# Shaping a minibinder against a restriction enzyme domain protein

The target was a bacterial protein annotated as containing a type I restriction enzyme R protein N-terminal domain, and the starting design was a 94-residue minibinder.

Target sequence: MGFSNFKTEREVAKRFNLKTNSKPFIKLLPLKDIPDYKFEEIKENFKDPLSFLSESATCEDIIKPVLKVLDKHYPNFRVWSHVSYNVDPDNDLAGTPDFLIAPTTEIRGEFGIPPLCVIAAKKADRDQAWAQALAEMYAASTQGAAMCYAVVTTGEEWQFGKFDRENALFTKQMNKLSVLDDNDEPGNLQKLFDTLNWLFDKASKVEIIKE

Starting design: MSREERIKRIRDQIMRLQAKISKIIMRNNIKGEFVEMQEKFIRQFKNGLLTYEEMAEEAKRIIEVAKTKEGKEWEEIRALLEKILEKLKELIAL

Folding the sequences together gives this model.
């Protein structure tokens, strides 16, 4: 039944013989030239109670607008929303990731294989979100991605991971980036953009291993 | 502080309280009637579709639904809703 059948990252790691660890790897790359109207619109959405009433609202009002700002700075890649990604259905490596970052192709509507970052928008079930993200990253590695990145986010909190194909190693950064400060203001929004800019930059330079 | 500045401040306070409720809803995967009532309340309040008296009556109905629920998250939600009702009464008095 696909990526959603996995319940824990440990289950995925045992299933595909993967190693796991936890260590920081995220850095910042300043993202300049964000249009003021877009930055303020996103800040307003973070303060709007409607943005957090459902996963769908959060994806449309928070996560997708943030990702689309990055999308404009990386013309050889696009953010793909809720598209089918089917690699090996017999091994549950198939489904519909919330978002993918993948190269463009010459065929409109088709994303380039492999995706270089997978993004999961989850509410409360962090273990399942990481299980799905790991399975998706592993699937991308079987298609030649030397590294694949992952983002798991509630819109408010953002957590990061990566999968190293050569070493079959999943690394998760345990600390989370919170966009809202202690006063419920989006004071860390620029830090989120700088973090994602670093991540997109790294993803854009991933080697695709061919046979 | 002018009457209009005070109204804006109280409206902003209500929206912040509603945002806290939304985060509790998301963290606890709350679904159903309560969420639908919250969405409707927020849209009506933001867009000025109802008087503050009518909004206070809606808040009371939402509080009655929240009273039927158990759990720490619902204790927190009820406390926030009571603060919202209190702020609406302040707006009515202006």
């Amino acid at each position: 039944m696909g990526f959603s059948n996995f319940k824990t990252e440990r289950e995925v790691a045992k299933r595909f013989n993967l190693k796991t660890n936890s260590k920081p790897f995220i850095k910042l790359l300043p993202l300049k030239d964000i249009p003021d109207y877009k930055f303020e619109e996103i800040k307003e959405n973070f303060k709007d109670p409607l943005s957090f009433l459902s996963e769908s609202a959060t994806c449309e009002d928070i996560i997708k607008p943030v990702l689309k700002v990055l999308d404009k700075h990386y013309p050889n890649f696009r953010v793909w929303s809720h598209v089918s990604y089917n690699v090996d259905p017999d091994n549950d490596l198939a489904g519909t990731p919330d978002f993918l970052i993948a190269p463009t192709t010459e065929i409109r509507g088709e994303f380039g294989i492999p995706p270089l970052c997978v993004i999961a928008a989850k509410k409360a079930d962090r273990d399942q979100a990481w299980a799905q993200a790991l399975a998706e990253m592993y699937a991308a590695s079987t298609q030649g991605a030397a590294m694949c990145y992952a983002v798991v986010t509630t819109g408010e909190e953002w957590q990061f991971g990566k999968f190293d194909r050569e070493n079959a190693l999943f690394t998760k950064q345990m600390n989370k980036l919170s966009v809202l400060d202690d006063n419920d203001e989006p004071g860390n929004l620029q830090k989120l953009f700088d973090t994602l800019n670093w991540l997109f930059d790294k993803a854009s330079k991933v080697e695709i291993i061919k046979e | 502080m002018s009457r209009e500045e005070r109204i804006k401040r109280i409206r902003d306070q209500i929206m912040r309280l509603q945002a806290k409720i939304s985060k509790i809803i998301m963290r606890n995967n709350i679904k159903g009637e309560f969420v639908e009532m919250q969405e409707k309340f927020i849209r009506q309040f933001k867009n000025g579709l109802l008087t503050y008296e009518e909004m206070a009556e809606e808040a009371k109905r939402i509080i009655e639904v929240a009273k039927t629920k158990e759990g720490k998250e619902w204790e927190e939600i009820r406390a926030l809703l009571e603060k919202i009702l209190e702020k609406l009464k302040e707006l009515i008095a202006l």

The design rested on the target through two helices. From helix 1, M15, Q18, A19 and S22 surrounded target P49, with S22 also hydrogen bonding to its backbone and touching target F52. Farther along, binder K23 lay against target E156 and L180, and binder M26 against target F52 and K123. From helix 2, V35, E39, I42 and R43 together covered target P49, L50 and L53, while binder K46 formed a salt bridge with target D48.

Every structure, gain, loss and tie described here was computed, not measured. Each trial made replacements in the working design, meaning the best one so far, and was compared with it.

## Trial 1: M26W/Q38F

Binder M26 touched target F52 and K123, while Q38 only grazed target L53. Modeling suggested that, upon M26W/Q38F, the binder gained affinity, and this became the working design.

W26 spread across target L53, S54, E55, T58, K122, K123 and T154, and binder F38 and S22 settled against L53. The broad indole ring probably buried more surface than methionine could, although F38 may have shared the credit.

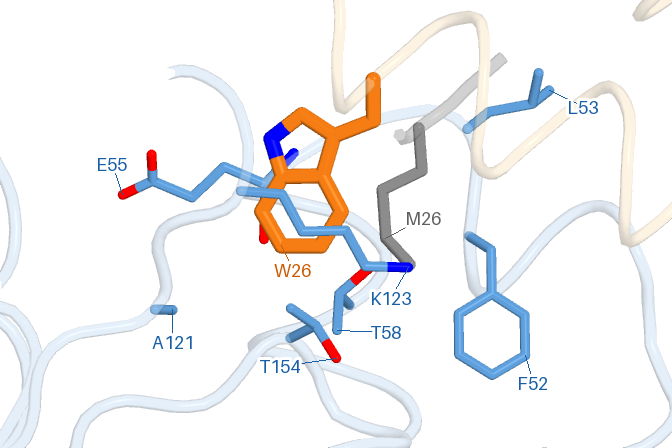
M26W near target F52, L53, E55, T58, K123 and T154, with the old side chain gray, the new one orange and target residues blue. In every panel, a dashed line is a polar contact in that particular model; some don't hold up in repeat predictions, and the text doesn't count them.

## Trial 2: Q18R/E39D

Binder Q18 lay against target P49, and E39 against target L53. The predicted consequence of Q18R/E39D for complex formation was a large loss.

No reliable binding pose emerged. Arginine may have crowded the proline, or the shorter aspartate may have brought its charge too near the leucine.

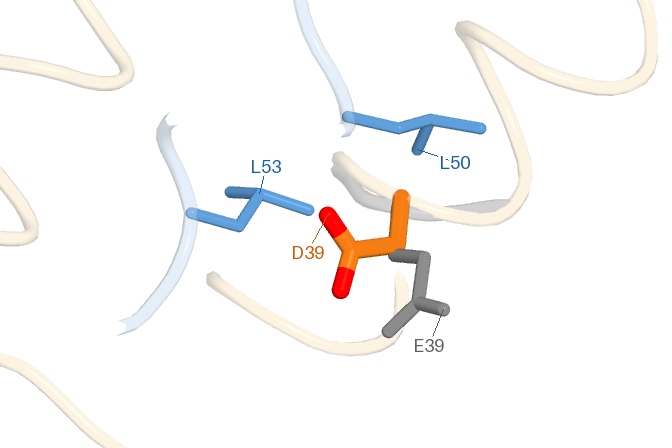
E39D beside target L50 and L53, with the variant laid onto the earlier design's pose.

## Trial 3: K23Y/I42M

Binder K23 now touched target F52, and I42 covered target P49 and L50. K23Y/I42M likely made a far poorer binder than the working design.

The model could not place this variant with confidence. A rigid ring at 23 might have fitted badly, or flexible methionine might have lost isoleucine's snug fit.

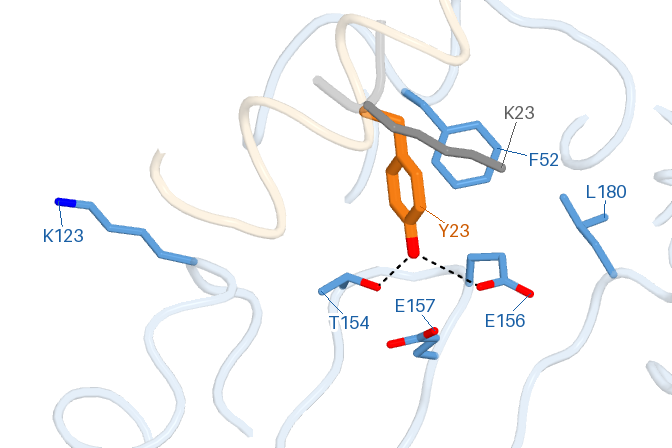
K23Y among target F52, K123, T154, E156 and L180.

## Trial 4: A19L/R43L

Binder A19 touched target P49, and R43 leaned on target L50. With A19L/R43L in place, the binder appeared to match the working design in predicted affinity, and neither replacement was kept.

L19 added target K47 and F52, and L43 still covered L50. Binder W26 gained F52 and a hydrogen bond to the target T154 backbone, but S22 left L53 and K23 left F52, so gains and losses may have cancelled.

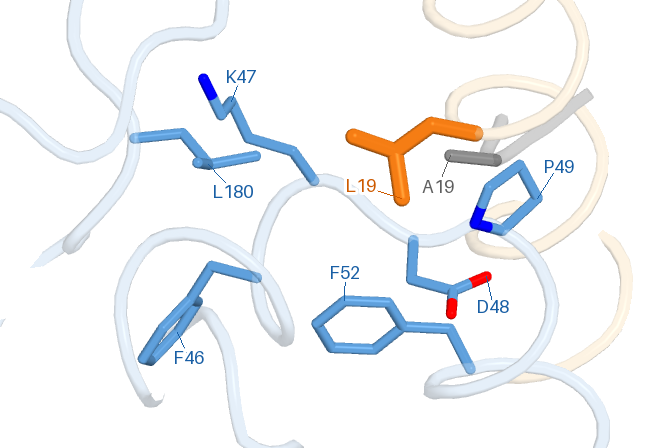
A19L near target K47, P49 and F52.

## Trial 5: Q18M/R27H/N28D

Binder Q18 touched target P49, R27 touched target K123, and N28 had no consistent partner. Modeling suggested that these replacements raised affinity, and all were carried forward.

M18 stayed on P49, H27 only brushed target K123 and A124, and D28 remained unengaged. Binder K46 added packing against target D48, while F38 slipped off L53. These contacts did not explain the gain. Methionine may have suited the nonpolar proline ring, or removing arginine may have eased repulsion from K123.

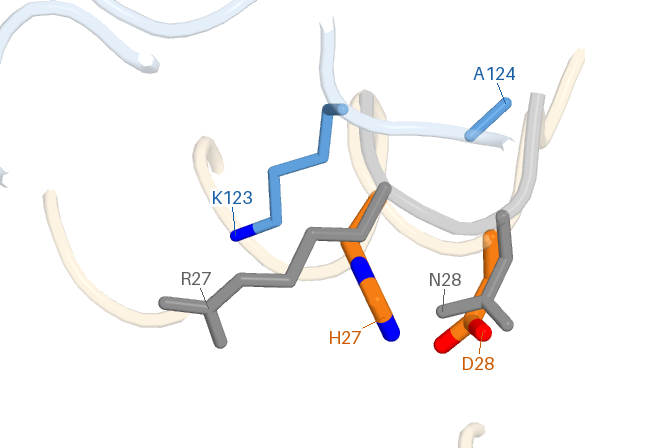
R27H and N28D near target K123 and A124.

## Trial 6: A19L/H27Y/F38Y

Binder A19 sat on target P49, H27 skimmed target K123 and A124, and F38 skimmed target L53. The computed effect on complex formation was about nil, so the working design stood.

L19 shifted to target K47, F52 and D184, Y27 hydrogen bonded to target T154 and E156, and Y38 met L53. Binder R16 and K46 lost packing on target D184 and D48, respectively. The new hydrogen bonds perhaps did little more than replace bonds to water.

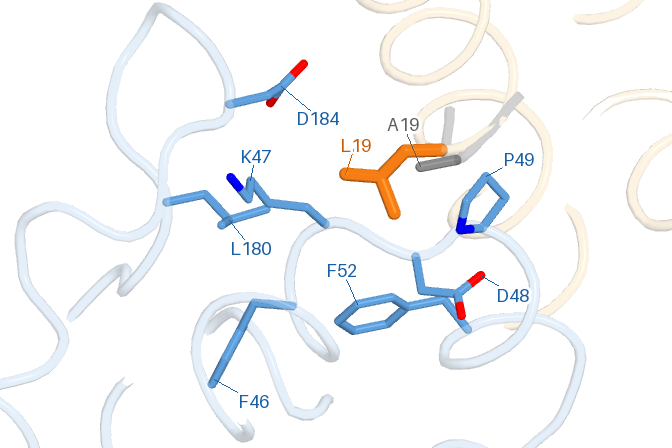
A19L near target K47, P49, F52 and D184.

## Trial 7: R16I/F38W

Binder R16 lay along target D184 and formed a salt bridge with E185, while F38 hardly reached target L53. R16I/F38W likely gave a poorer binder and was dropped.

I16 kept the D184 contact but could not pair with E185, and W38 still only grazed L53. Binder W26 traded target T154 for L53. Losing a positive charge beside this acidic loop was a plausible cause.

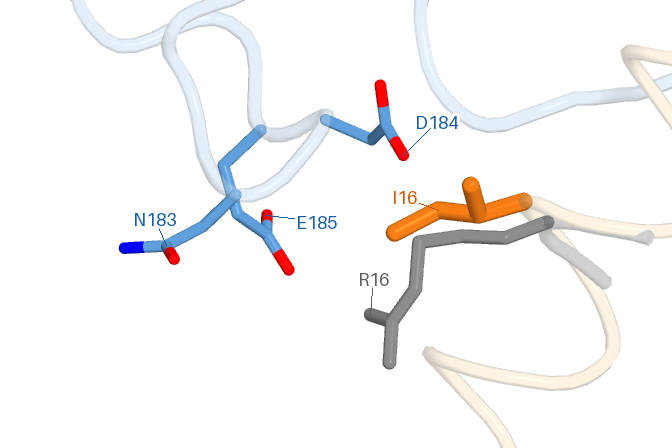
R16I beside target N183, D184 and E185.

## Trial 8: S22F/W26R

Binder S22 hydrogen bonded to the target P49 backbone and touched F52 and L53, while W26 covered target S54, E55, T58, K122 and T154. With S22F/W26R, the modeled binder fell far short of the working design.

No dependable pose was found. Phenylalanine may have been too large for the space serine occupied, and arginine would have swapped a broad ring for a positive charge near target lysines.

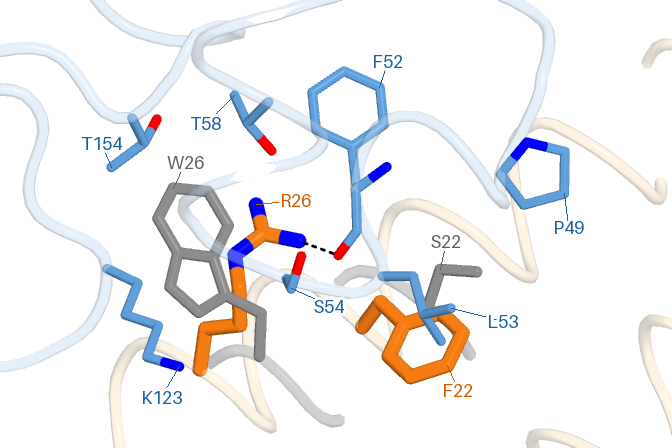
W26R and S22F near target P49, F52, L53, S54, T58 and T154.

## Trial 9: R16E/W26V

Binder R16 paired with target E185 and touched D184, and W26 spanned target S54, E55, T58, K122 and T154. Modeling suggested that, upon R16E/W26V, the binder lost a great deal of affinity.

E16 put a negative charge beside D184 and E185, and V26 reached only target L53 and S54. Repulsion and lost coverage probably both contributed, even though binder F38 regained L53.

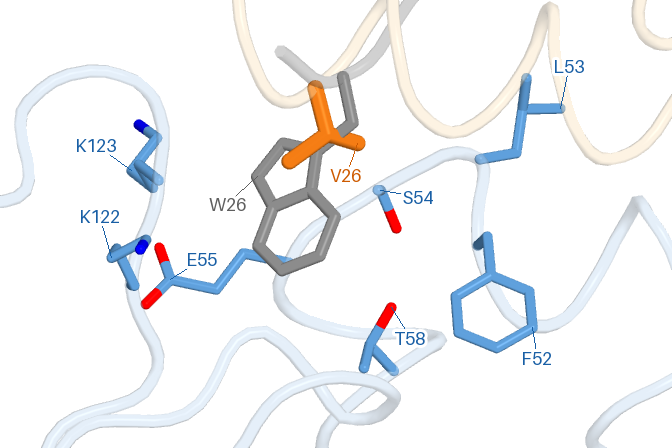
W26V near target L53, S54, E55, T58 and K122.

## Trial 10: A19L/K46P

Binder A19 touched target P49, and binder K46 both packed and formed a salt bridge with target D48. For complex formation, the prediction was a large loss.

L19 touched target K47, P49 and F52, but P46 had no lasting contact. Since A19L had appeared in variants that tied, K46P was the likelier cause. Proline removed the charge pair and, lacking a backbone amide hydrogen, may have disturbed helix 2.

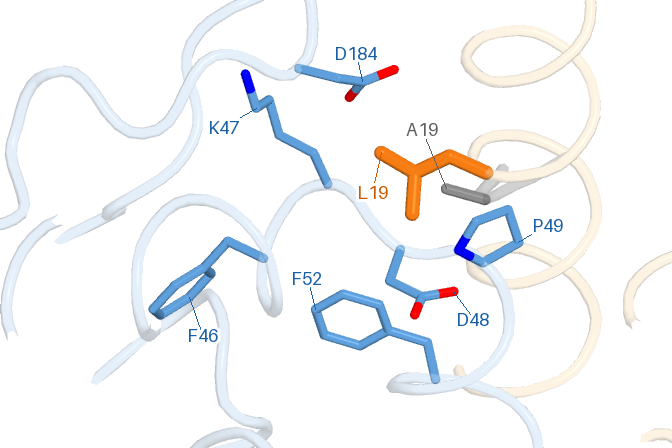
A19L near target F46, K47, P49 and F52.

## Trial 11: A19R/K23M

Binder A19 touched only target P49, while K23 lay against target F52 and E156, forming a salt bridge with the latter. A19R/K23M was likely a better binder, and it became the working design.

R19 hydrogen bonded to the backbones of target F46 and D184 and lay across P49, F52 and L180. M23 still touched F52 and E156, without the salt bridge. Arginine's nonpolar stem and hydrogen-bonding tip seemed suited to this mixed surface, though methionine beside F52 may also have helped.

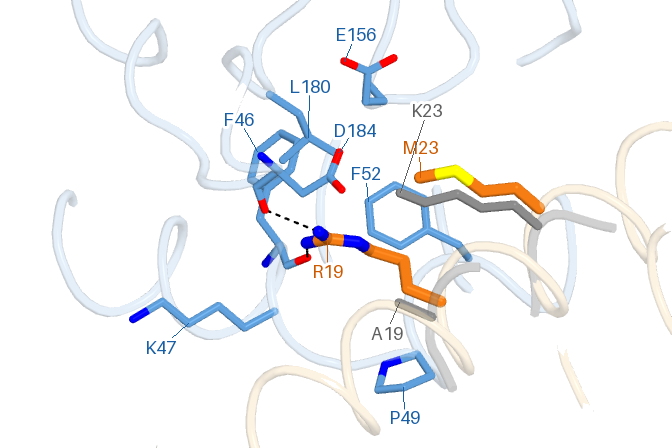
A19R and K23M among target F46, P49, F52, E156, L180 and D184.

## Trial 12: R16Y/I42N

Binder R16 engaged target D184 and E185, and I42 covered target P49 and L50. With R16Y/I42N in place, the binder was predicted to underperform the working design by a wide margin.

Y16 kept only D184, and binder D12 now sat near the like-charged E185. Binder R19 gave up its backbone hydrogen bonds and target L180 for a salt bridge with D184. N42 kept isoleucine's partners, but burying a polar amide against them was probably costly.

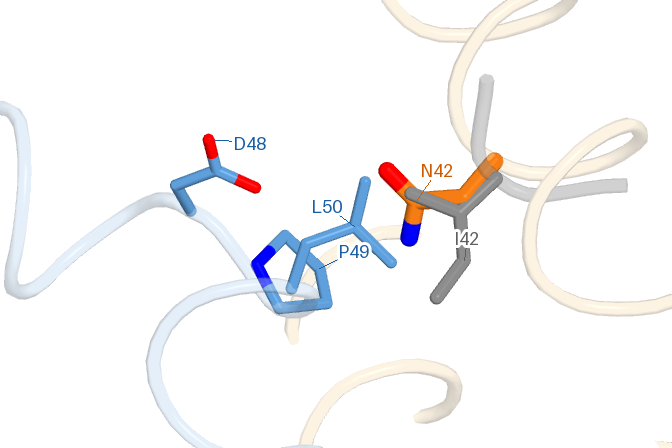
I42N beside target D48, P49 and L50.

## Trial 13: S22R/R43P

Binder S22 sat against target P49, F52 and L53, and R43 against target L50. Modeling suggested a steep fall in affinity upon S22R/R43P.

The variant had no trustworthy pose. Arginine may have overfilled position 22, as suspected for phenylalanine, and proline could have bent helix 2.

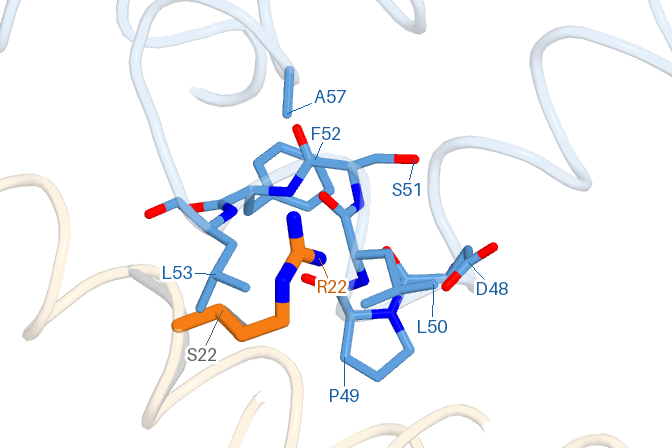
S22R near target P49, F52 and L53, with the variant laid onto the earlier design's pose.

## Trial 14: R16K/R19W

Binder R16 paired with target E185, while R19 bridged the target F46 and D184 backbones over P49, F52 and L180. The expected consequence for complex formation was a loss.

K16 scarcely reached E185. W19 kept the F46 hydrogen bond and packed broadly, but lost the bond to D184, and binder K20 lost its salt bridge there. A weaker hold on the acidic loop may explain the result, despite lysine preserving the charge.

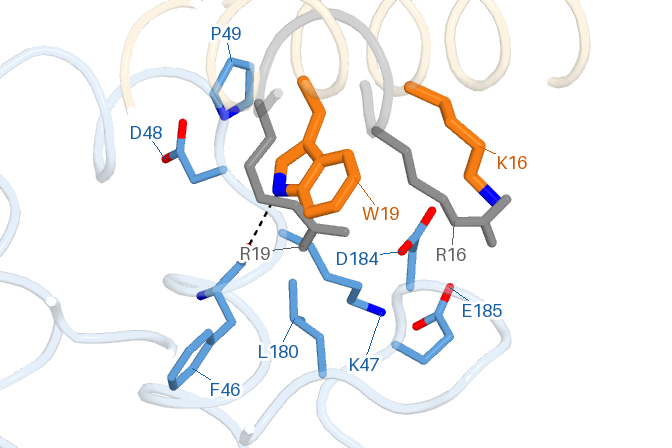
R19W and R16K near target F46, P49, L180, D184 and E185.

## Trial 15: S22A/H27Q

Binder S22 hydrogen bonded to the target P49 backbone and touched F52 and L53, while H27 brushed target K123. S22A/H27Q was likely on par with the working design and was not adopted.

A22 nestled against P49, F52 and L53 without the hydrogen bond, and Q27 rested on K123. Small size seemed to matter more at 22 than the hydroxyl did.

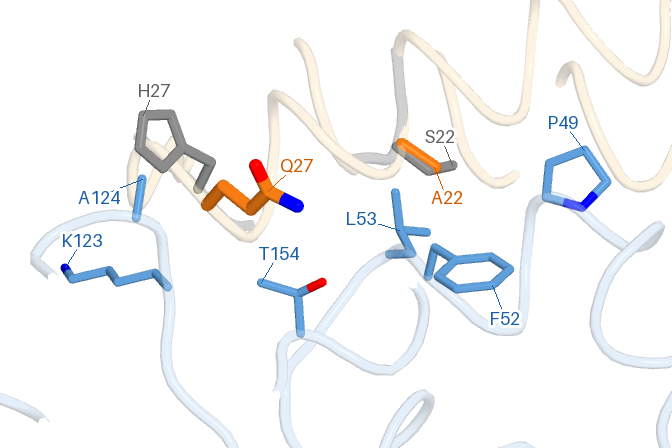
S22A and H27Q near target P49, F52, L53 and K123.

## Trial 16: M18R/E39Q

Binder M18 touched target P49, and E39 touched target L53. With M18R/E39Q, the modeled binder lagged far behind the working design.

The complex could not be confidently placed. As in trial 2, arginine at 18 was suspect, but both variants also removed E39, so the two explanations remained entangled.

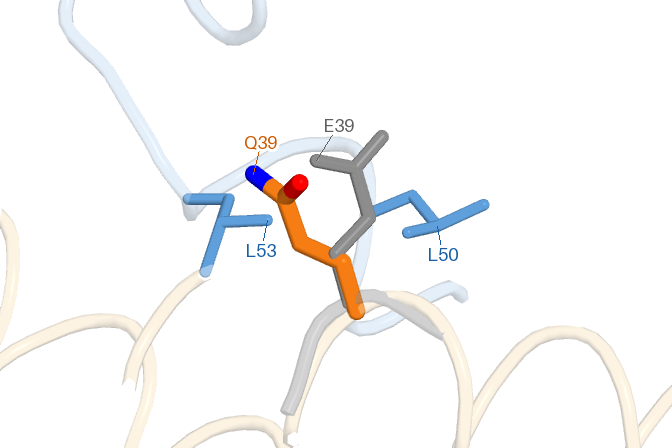
E39Q beside target L50 and L53, with the variant laid onto the earlier design's pose.

## Trial 17: I21V/H27Q

Binder I21 had no regular target contact, and H27 only skimmed target K123. Modeling suggested that the binder retained its affinity upon I21V/H27Q, and the working design stayed.

V21 remained unengaged, and Q27 lightly brushed target K122, K123, A124 and T154. Both positions probably lay too far toward the margin for such modest changes to matter.

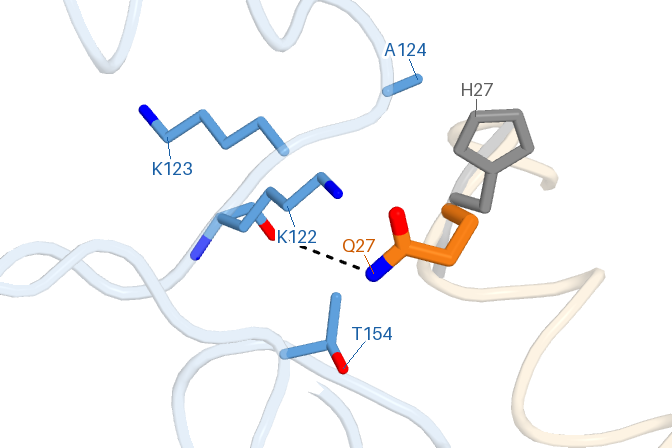
H27Q near target K122, K123, A124 and T154.

## Trial 18: I25Y/W26S

Binder I25 touched target L53, and W26 covered target S54, E55, T58, A121, K122 and T154. The predicted effect on complex formation was a loss.

Y25 only grazed target L53 and K123, S26 hardly reached target A124, and binder D28 came against the like-charged target E55. Vacating the tryptophan's site probably hurt, though tyrosine may have contributed.

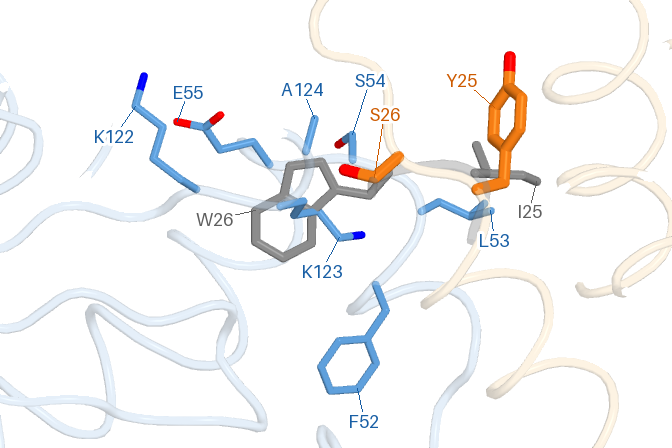
W26S and I25Y near target L53, S54, E55, K122, K123 and A124.

## The final design

The best design came from trial 11 and carried Q18M/A19R/K23M/M26W/R27H/N28D/Q38F. It was predicted to bind far better than the starting design, with a confidently modeled interface.

Final design: MSREERIKRIRDQIMRLMRKISMIIWHDNIKGEFVEMFEKFIRQFKNGLLTYEEMAEEAKRIIEVAKTKEGKEWEEIRALLEKILEKLKELIAL

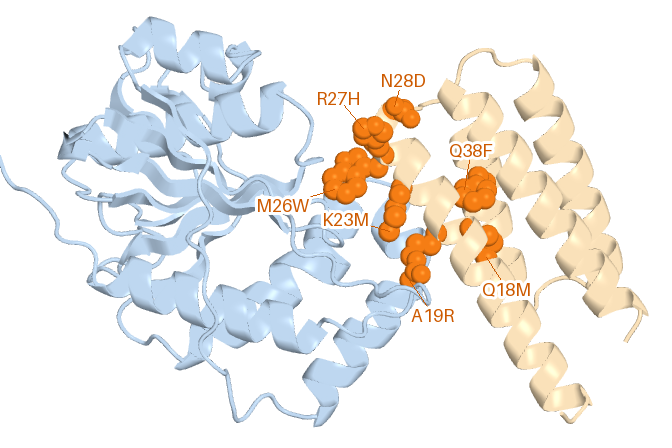
The whole final complex, with the target pale blue, the binder pale orange and side chains that differ from the start as orange spheres.

## What this target wants from a binder

The predictions favored close, largely nonpolar packing over target P49, L50, F52 and L53, supplied by binder M15, M18, M23, I25 and I42 and the stems of E39 and R43. Within that patch, they favored a small residue at binder position 22, either serine or alanine. Beside it, they favored tryptophan at 26, spanning target S54, E55, T58, A121, K122 and T154.

Around this core, the models preferred positive side chains: binder R16 and K20 at target E185 and D184, R19 reaching the target F46 and D184 backbones, and binder K46 at target D48. Binder positions 21 and 27 tolerated the modest changes tried.

Because replacements always came in groups, the warnings remain inferences. The predictions argued against bulk at binder position 22, giving up W26, R16 or R19, a polar residue at 42, proline in helix 2, and arginine at 18 combined with the loss of E39.